# Mutations in a minibinder designed against ParE

The target is the bacterial plasmid stabilization system protein ParE: MILSWKKQKKDIQNILKMKIEWTLVSKDDYWNNIEYLESRWSETEVLNFINEVDHSLNLLLKNNIIFKESDYKNVYKLVIIKQITMYYSIENETIYLLRFWNNYQDLNTFKLK

The starting design is a 91-residue minibinder: MKKIKIDVIEDGGKIVLKIVITKPDGTEVEVKATPVNPPGLEYLVEKRLKSKEHQEKFLKAFKRAYDNAKTEEEKEEAEEMKEKLEELFKQ

Computed backbone of the complex, before any changes:
Amino acid sequence: MILSWKKQKKDIQNILKMKIEWTLVSKDDYWNNIEYLESRWSETEVLNFINEVDHSLNLLLKNNIIFKESDYKNVYKLVIIKQITMYYSIENETIYLLRFWNNYQDLNTFKLK
Amino acid sequence: MKKIKIDVIEDGGKIVLKIVITKPDGTEVEVKATPVNPPGLEYLVEKRLKSKEHQEKFLKAFKRAYDNAKTEEEKEEAEEMKEKLEELFKQ
């Protein structure tokens, strides 16, 4: 009886095991955004960005996530800090990090046009 | 003068880096990096943490993570992270 319960719990945990996959674009975006925050904002914003990304990714892994669909089908978004939004998809129990978008870059670009 | 306090712990077979930075005005900022955020961990180690004391804390935590690993995948993750950080510490 006890062995059956433990075996059943282990099987459930194996099915729900998620992992994070960083795409090359998301890594490049991450470093570019750190440079942006360091130069145009401050060290505090850099540390907040690192901390909020880490926190958000751990929440996604625990399946305690509020998903907000983006304009792209099967792509979700999450505002990390006011300046930066993370885009991701989920496929085959893997969370693929797609982009870290600078929200202020788009506004500046459109204003110049 | 900025002061940095680092705490490296093992949690569920994973390394957790906690850094408390005390700014010159006395305010404290806490940042956390785990293996889910490799670029964040790399940034903090490379740009903020290069002392021998911090290196020893990381090696000790990696040994505990390896010893506590329950799957071959967890052991491989611990070894890969250890190798990467050891390379960063040599720079």
């Amino acid at each position: 009886m006890i062995l059956s319960w433990k075996k059943q719990k282990k099987d459930i945990q194996n099915i729900l095991k998620m992992k994070i996959e960083w795409t090359l674009v998301s890594k490049d975006d991450y470093w570019n955004n750190i440079e942006y925050l360091e130069s145009r904002w401050s060290e505090t914003e850099v540390l907040n960005f690192i901390n909020e990304v880490d926190h958000s990714l751990n929440l996604l892994l625990k399946n305690n996530i509020i998903f907000k669909e983006s304009d792209y089908k099967n792509v979700y978004k999450l505002v990390i800090i006011k300046q930066i939004t993370m885009y991701y998809s989920i496929e085959n129990e893997t969370i693929y990090l797609l982009r870290f978008w600078n929200n202020y870059q788009d506004l500046n670009t459109f204003k110049l046009k | 003068m900025k002061k940095i306090k680092i705490d490296v712990i093992e949690d569920g077979g994973k390394i957790v880096l906690k850094i408390v930075i005390t700014k010159p005005d006395g305010t404290e900022v806490e940042v956390k990096a785990t293996p889910v955020n490799p670029p964040g961990l790399e940034y903090l180690v490379e740009k903020r943490l290069k002392s021998k004391e911090h290196q020893e804390k990381f090696l000790k935590a990696f040994k505990r993570a390896y010893d506590n690993a329950k799957t071959e995948e967890e052991k491989e993750e611990a070894e890969e992270m250890k190798e990467k950080l050891e390379e960063l510490f040599k720079q």

The site is a largely helical face of ParE. The binder's second and third strands lie against target T44, L47, I50 and N51, and the loop that follows reaches target D54, N58, L57 and L61. The end of this loop and the binder's first helix meet an aromatic patch formed by target W22, Y30 and W31, with acidic target E38 and E43 farther along. Every structure and outcome here comes from computation, not experiment. Mutations always refer to the binder, and the parent is the best design so far, initially the starting one.

1. E30->V/Y43->M. Binder E30, on strand 3, only grazes target N51. Binder Y43, on the first helix, lies against target W31, I34, V46 and I50 and hydrogen-bonds to target E38. Predicted binding after these mutations is greatly reduced, and the mutant cannot be placed reliably. The likelier cause is the loss of the broad tyrosine ring, whose surface a flexible methionine cannot reproduce.

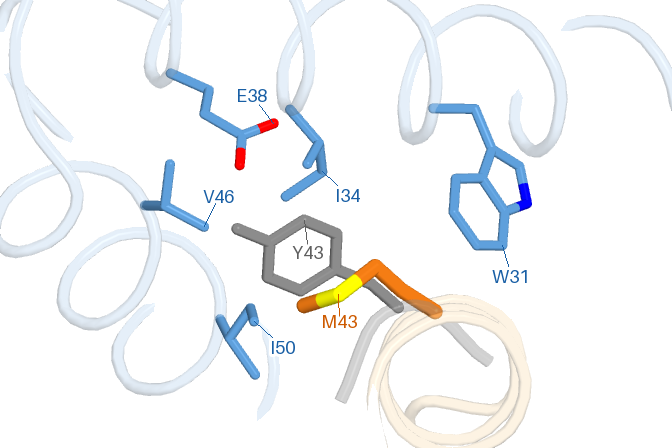
Y43->M near target W31, I34, E38, V46 and I50, with the old side chain gray, the new one orange and target residues blue. In every panel, a dashed line is a polar contact in that particular model; the text follows the consensus of the predictions, so the two can differ.

2. A33->H/L44->N. Binder A33, on strand 3, scarcely reaches target D54, while L44, on the first helix, rests against target I50. Judged against the parent, the pair confers much weaker predicted binding, with no dependable bound arrangement. Asparagine is a poor partner for an isoleucine, and histidine may be too large for position 33.

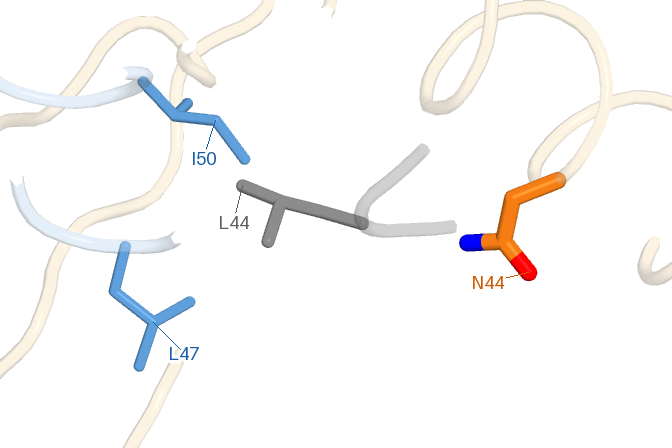
L44->N near target L47 and I50, with the mutant overlaid on the parent's pose.

3. E30->D/V31->L/E42->Q. Beside the marginal E30, binder V31 contacts target L47, I50 and N51, and binder E42 leans on target W31. Computed affinity decreases sharply, and the mutant's position is uncertain. All three changes look conservative, but leucine is longer than valine and less suited to a strand, so it may disturb a close fit.

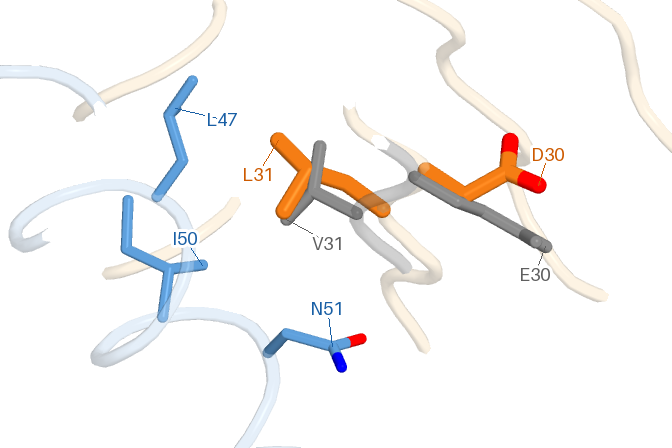
V31->L and E30->D beside target L47, I50 and N51.

4. I21->M/E30->T/P39->W. Binder I21, on strand 2, touches target L47, E30 is peripheral, and P39 sits against target W22, Y30 and W31. The predicted verdict is a severely impaired binder, for which no trustworthy complex emerges. A compact proline suits both the start of a helix and a cluster of aromatic rings, where tryptophan may find no room.

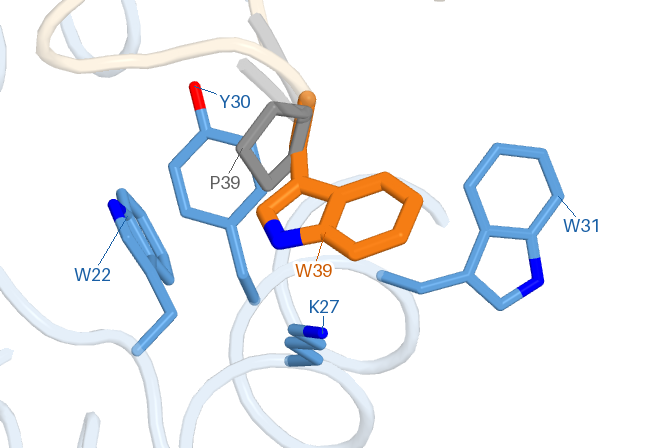
P39->W among target W22, K27, Y30 and W31.

5. I21->E/K23->D/L44->F. In the parent, I21 meets target L47, K23 hydrogen-bonds to target T44, and L44 meets target I50. Where these mutations are made, modelled affinity falls steeply. Binder F44 reaches both target L47 and I50, but D23 finds no lasting partner and E21 lies near the like-charged target E43. Binder P39 also loses target W31, and Y43 its bond to target E38. Charge repulsion plausibly outweighs the added packing and a new backbone bond from binder E30 to target N51.

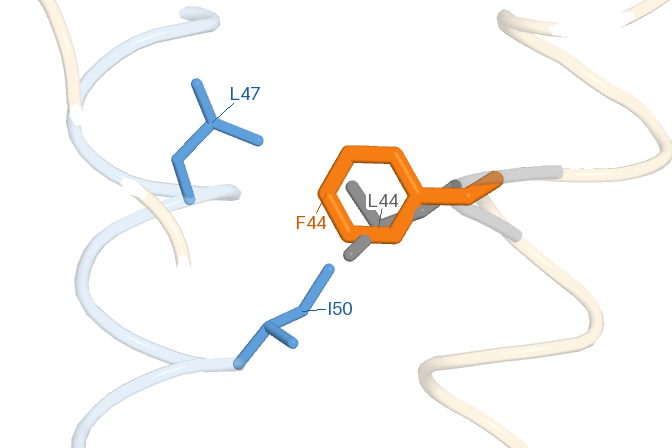
L44->F beside target L47 and I50.

6. K32->A/N37->K. Binder K32 bonds to target N51 through the backbone. Binder N37, in the loop, nestles among target W22, Y30 and D54 and hydrogen-bonds to that tyrosine. Expected affinity is much reduced, and the binding mode is unresolved. Alanine could in principle keep a backbone bond, so suspicion falls on the long, charged lysine in a space fitted to a short amide.

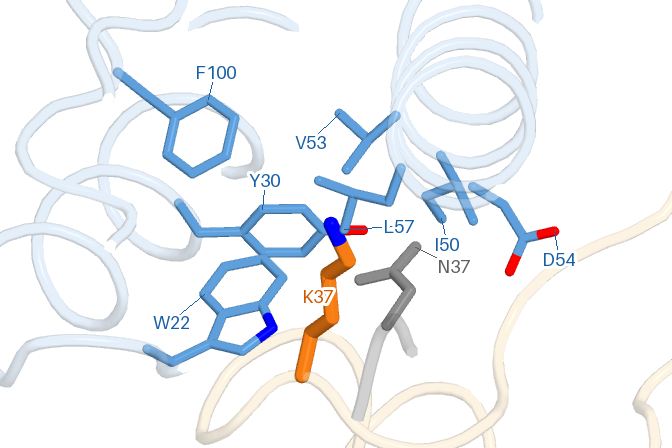
N37->K near target W22, Y30, I50 and D54, with the mutant superimposed on the parent's pose.

7. V31->W/K32->R. These strand 3 neighbours supply packing against target L47, I50 and N51 and the backbone bond to target N51, respectively. Predicted binding after the change is far weaker. Binder W31 keeps target I50 and N51 but not L47, and R32 loses the backbone bond and merely brushes target D54. Binder K2, I21 and T34 also give up contacts, suggesting that the bulky indole pushes the sheet out of place.

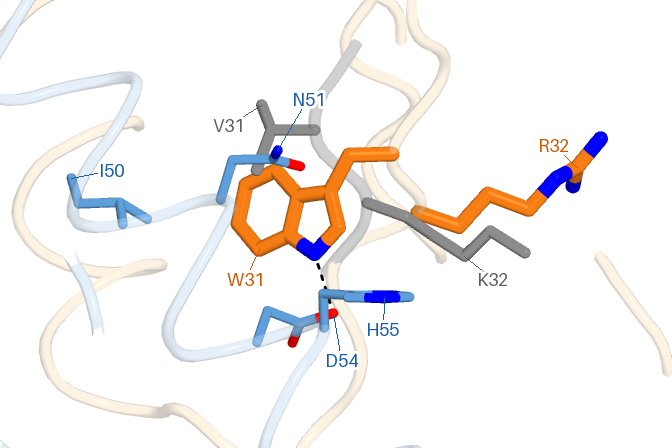
V31->W and K32->R near target I50, N51, D54 and H55, with the parent overlaid on the mutant's pose.

8. I21->L/V36->D. Binder I21 contacts target L47. Binder V36 lies against target L57 and L61 and makes a backbone hydrogen bond with target W22. Relative to the parent, the pair confers greatly diminished computed binding and no credible placement. Burying an aspartate against leucines, close to acidic target D54, is probably the larger cost.

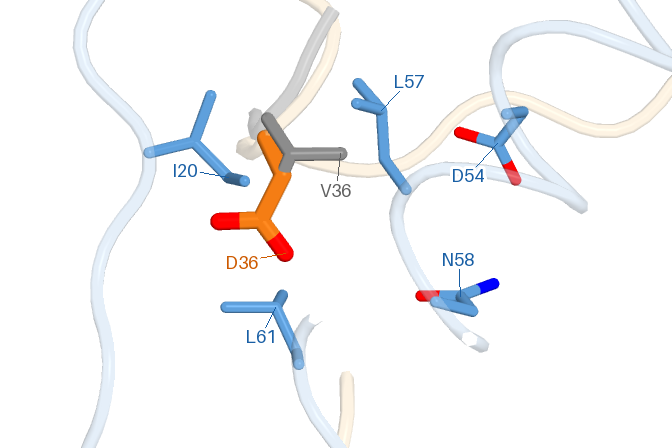
V36->D near target I20, D54, L57, N58 and L61.

9. K2->R/K23->E/T34->S. Binder K2 forms a salt bridge with target E43, and K23 bonds to target T44. Binder T34 lies against target D54, bonds to it through backbone and side chain, and also bonds to target N58. Modelled affinity decreases. Binder R2 keeps the salt bridge, but E23 has no stable contact, and S34 retains only the bonds to target D54. Nearby, binder V36 loses target L61 and N37 its packing with target D54. Threonine's methyl group may help seat this loop, although the charge reversal at 23 could also contribute.

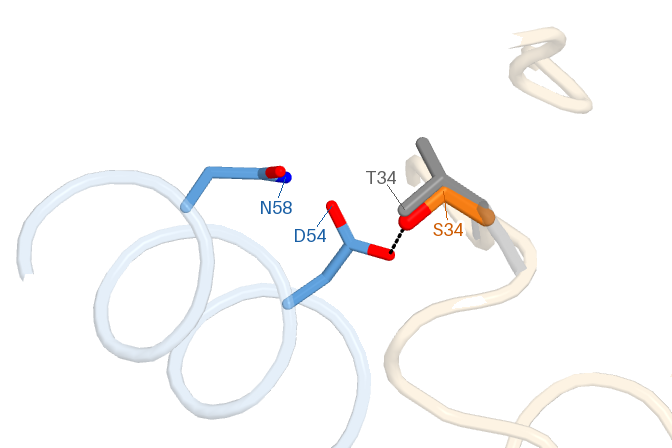
T34->S beside target D54 and N58.

10. K2->R/A33->Y/N37->K. The original residues provide the salt bridge to target E43, a faint touch on target D54, and the hydrogen bond to target Y30, respectively. The predicted verdict is a heavily impaired binder whose location is poorly defined. Since R2 is compatible with the site in mutant 9, crowding by binder Y33 or K37 is the more probable explanation.

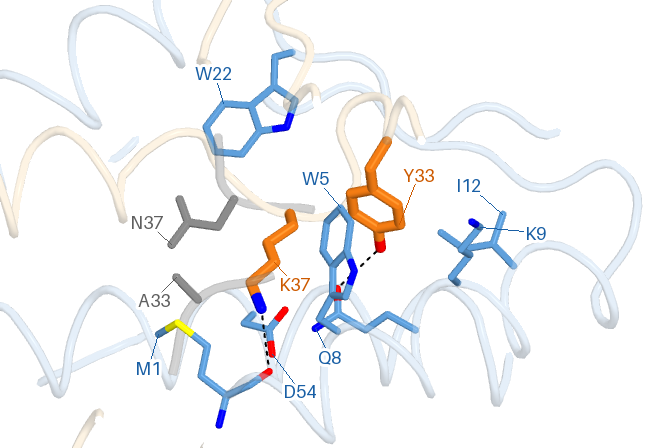
N37->K and A33->Y, shown with target M1, W5, Q8, K9, I12, W22 and D54.

11. I6->V/K23->Y/N37->Q. Binder I6, on strand 1, has no consistent target contact, whereas K23 bonds to target T44 and N37 to target Y30. With these mutations, expected affinity drops steeply and no reliable complex is found. Glutamine keeps the amide but extends it by a carbon, so position 37 may depend on length as well as chemistry. The other changes prevent a firm assignment.

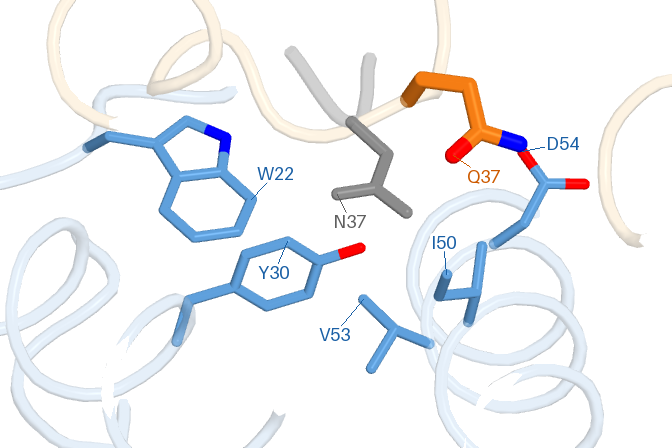
N37->Q among target W22, Y30, I50, V53 and D54.

12. V36->T/Y43->K. Binder V36 covers target L57 and L61, and Y43 spans target W31, I34, V46 and I50. Predicted affinity is greatly reduced, with the docking left in doubt. Threonine matches valine's shape but adds a hydroxyl, and lysine replaces a ring with a charged chain. Both nonpolar patches presumably lose a suitable partner.

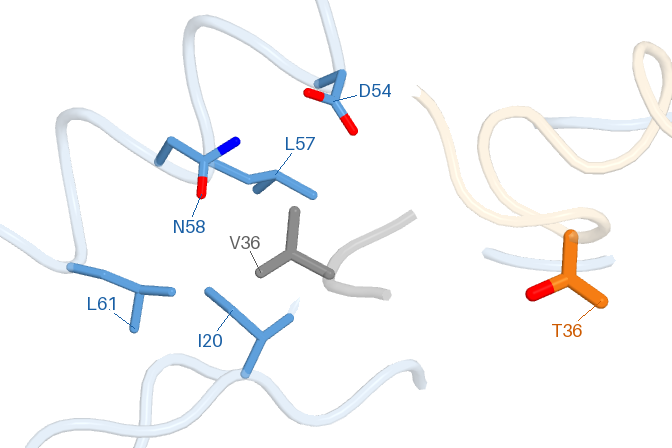
V36->T near target I20, D54, L57, N58 and L61, with the mutant overlaid on the parent's pose.

13. K32->H/V36->M/P39->Y. Binder K32 makes the backbone bond to target N51, V36 meets target L57 and L61, and P39 meets the aromatic patch. Computed binding is much weaker, and the mutant settles in no convincing position. Methionine and tyrosine are both larger than the residues they replace, which suggests that hydrophobic character is not enough without the right shape.

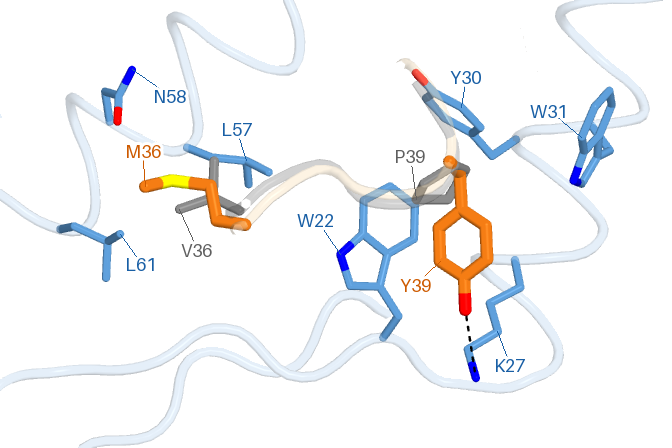
V36->M and P39->Y near target W22, Y30, W31, L57 and L61.

14. G40->N/R48->H. On the first helix, G40 forms a backbone hydrogen bond with target Y30, and R48 a salt bridge with target E43. Judged against the parent, the pair confers sharply diminished predicted binding, without a well-defined complex. A side chain at 40 may obstruct the close approach to target Y30, and histidine may be too short to reach target E43.

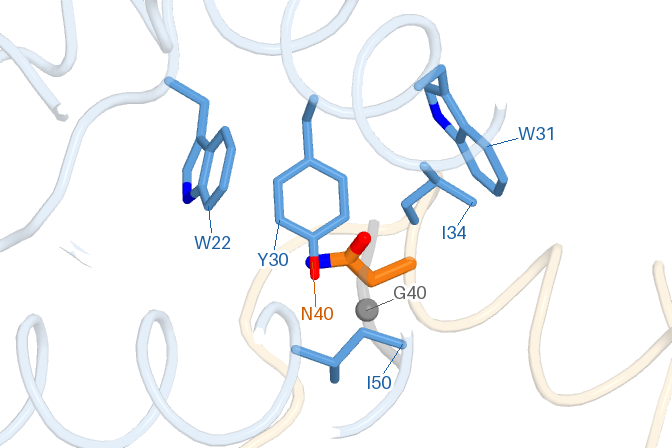
G40->N near target W22, Y30, W31, I34 and I50, with the mutant superimposed on the parent's pose.

15. V31->I/L44->Q. Both binder residues contact target I50, and V31 also meets target L47 and N51. Modelled affinity decreases greatly, and the binder's orientation is unclear. As in mutant 2, a polar amide at 44 faces a nonpolar surface, and the extra carbon at 31 may add crowding.

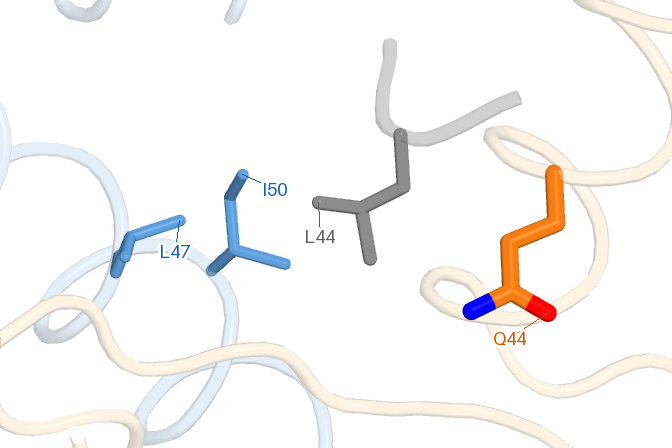
L44->Q near target L47 and I50, with the mutant overlaid on the parent's pose.

16. K2->R/V31->L. Binder K2 pairs with target E43, and V31 sits against target L47, I50 and N51. The predicted verdict is a strongly impaired binder with no reliable placement. Because R2 preserves its salt bridge in mutant 9, the leucine is the main suspect. Together with mutants 3, 7 and 15, this suggests that position 31 has little room to spare.

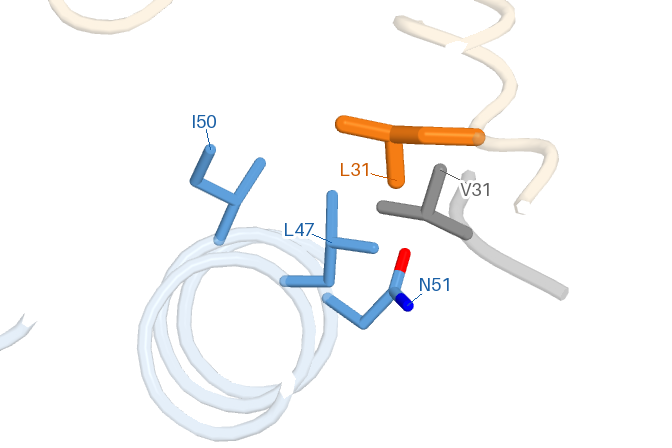
V31->L beside target L47, I50 and N51.

17. A33->V/R48->Y. Binder A33 only skims target D54, and R48 makes a salt bridge with target E43. Where these mutations are made, predicted affinity climbs, and the mutant becomes the parent. Binder Y48 hydrogen-bonds to target E43, while V33 still makes little contact. Binder K47 gains a salt bridge to target E38 as Y43 loses its bond there, and N37 loses its packing with target Y30. Valine may steady the strand without the bulk of histidine or tyrosine, but the contacts do not show which mutation helps.

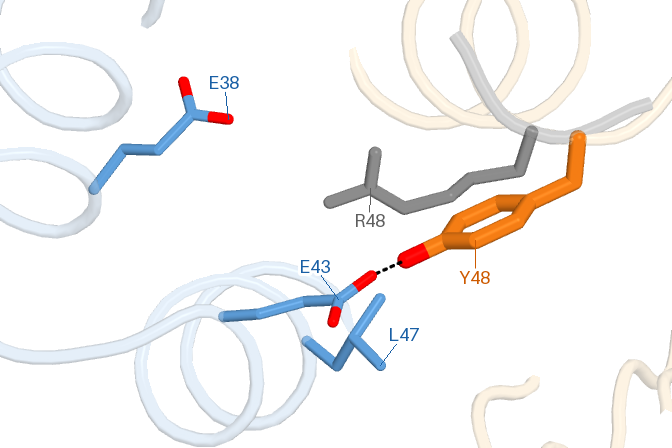
R48->Y near target E38, E43 and L47.

18. K2->Y/K14->I/V29->N. In the new parent, K2 pairs with target E43, K14 on strand 2 grazes target N58, and V29 on strand 3 contacts target T44 and L47. Computed affinity is improved, and these mutations are retained. Binder Y2 hydrogen-bonds to target E43, I14 lies against target N58, and N29 keeps valine's contacts while adding a hydrogen bond to target T44. Binder G12 gains a backbone bond to target K62, V33 settles against target D54, and N37 regains its packing with target Y30, although G40 loses its bond there. The benefit may come from a closer fit at both ends of the site, with no single mutation isolated.

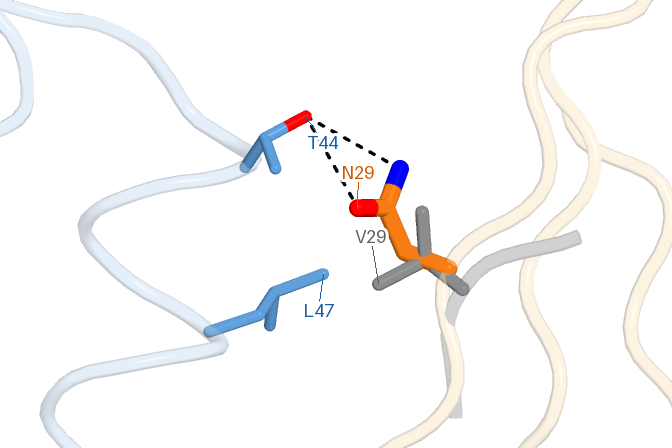
V29->N beside target T44 and L47.

The best design overall is mutant 18, which carries K2->Y/K14->I/V29->N/A33->V/R48->Y. It is predicted to bind far better than the starting design, with a confidently modelled interface.

Its sequence is: MYKIKIDVIEDGGIIVLKIVITKPDGTENEVKVTPVNPPGLEYLVEKYLKSKEHQEKFLKAFKRAYDNAKTEEEKEEAEEMKEKLEELFKQ

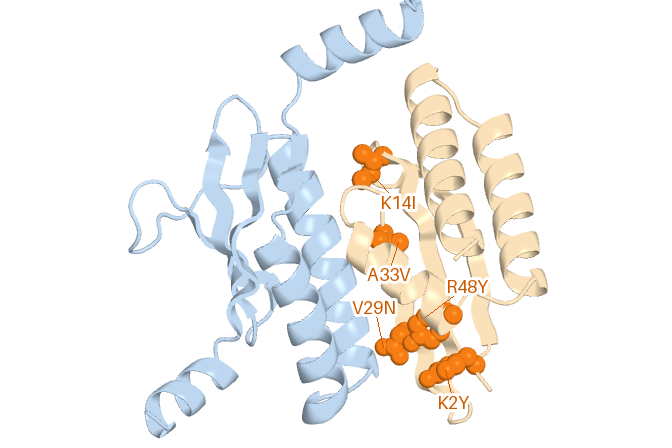
The whole final complex, with the target pale blue, the binder pale orange and side chains that differ from the start as orange spheres.

For this face of ParE, the predictions favor a closely fitted, mostly nonpolar center, although every inference rests on combined mutations. The binder's V31 and L44 cover target I50, I21 meets target L47, and V36 meets target L57 and L61. The aromatic patch is served by compact prolines at binder 38 and 39 and by a broad ring at 43, which extends to target I34, V46 and I50. Short polar residues hold the loop, with binder T34 bonding to target D54 and N58 and binder N37 to target Y30. The backbone at binder 32 and 36 bonds to target N51 and W22.

The predicted gains come from changes around that center. They favor small or medium branched side chains at binder 33 and 14, an amide at 29 for target T44, and tyrosines at 2 and 48 for target E43, which evidently does not require a salt bridge. Binder K47 supplies a positive charge for target E38. The predictions argue against added bulk at binder 31, 36, 37, 39 and 40, rings at 33, polar replacements at 36 and 44, loss of the ring at 43, and acidic residues at 21 and 23 on the side facing target E43 and T44.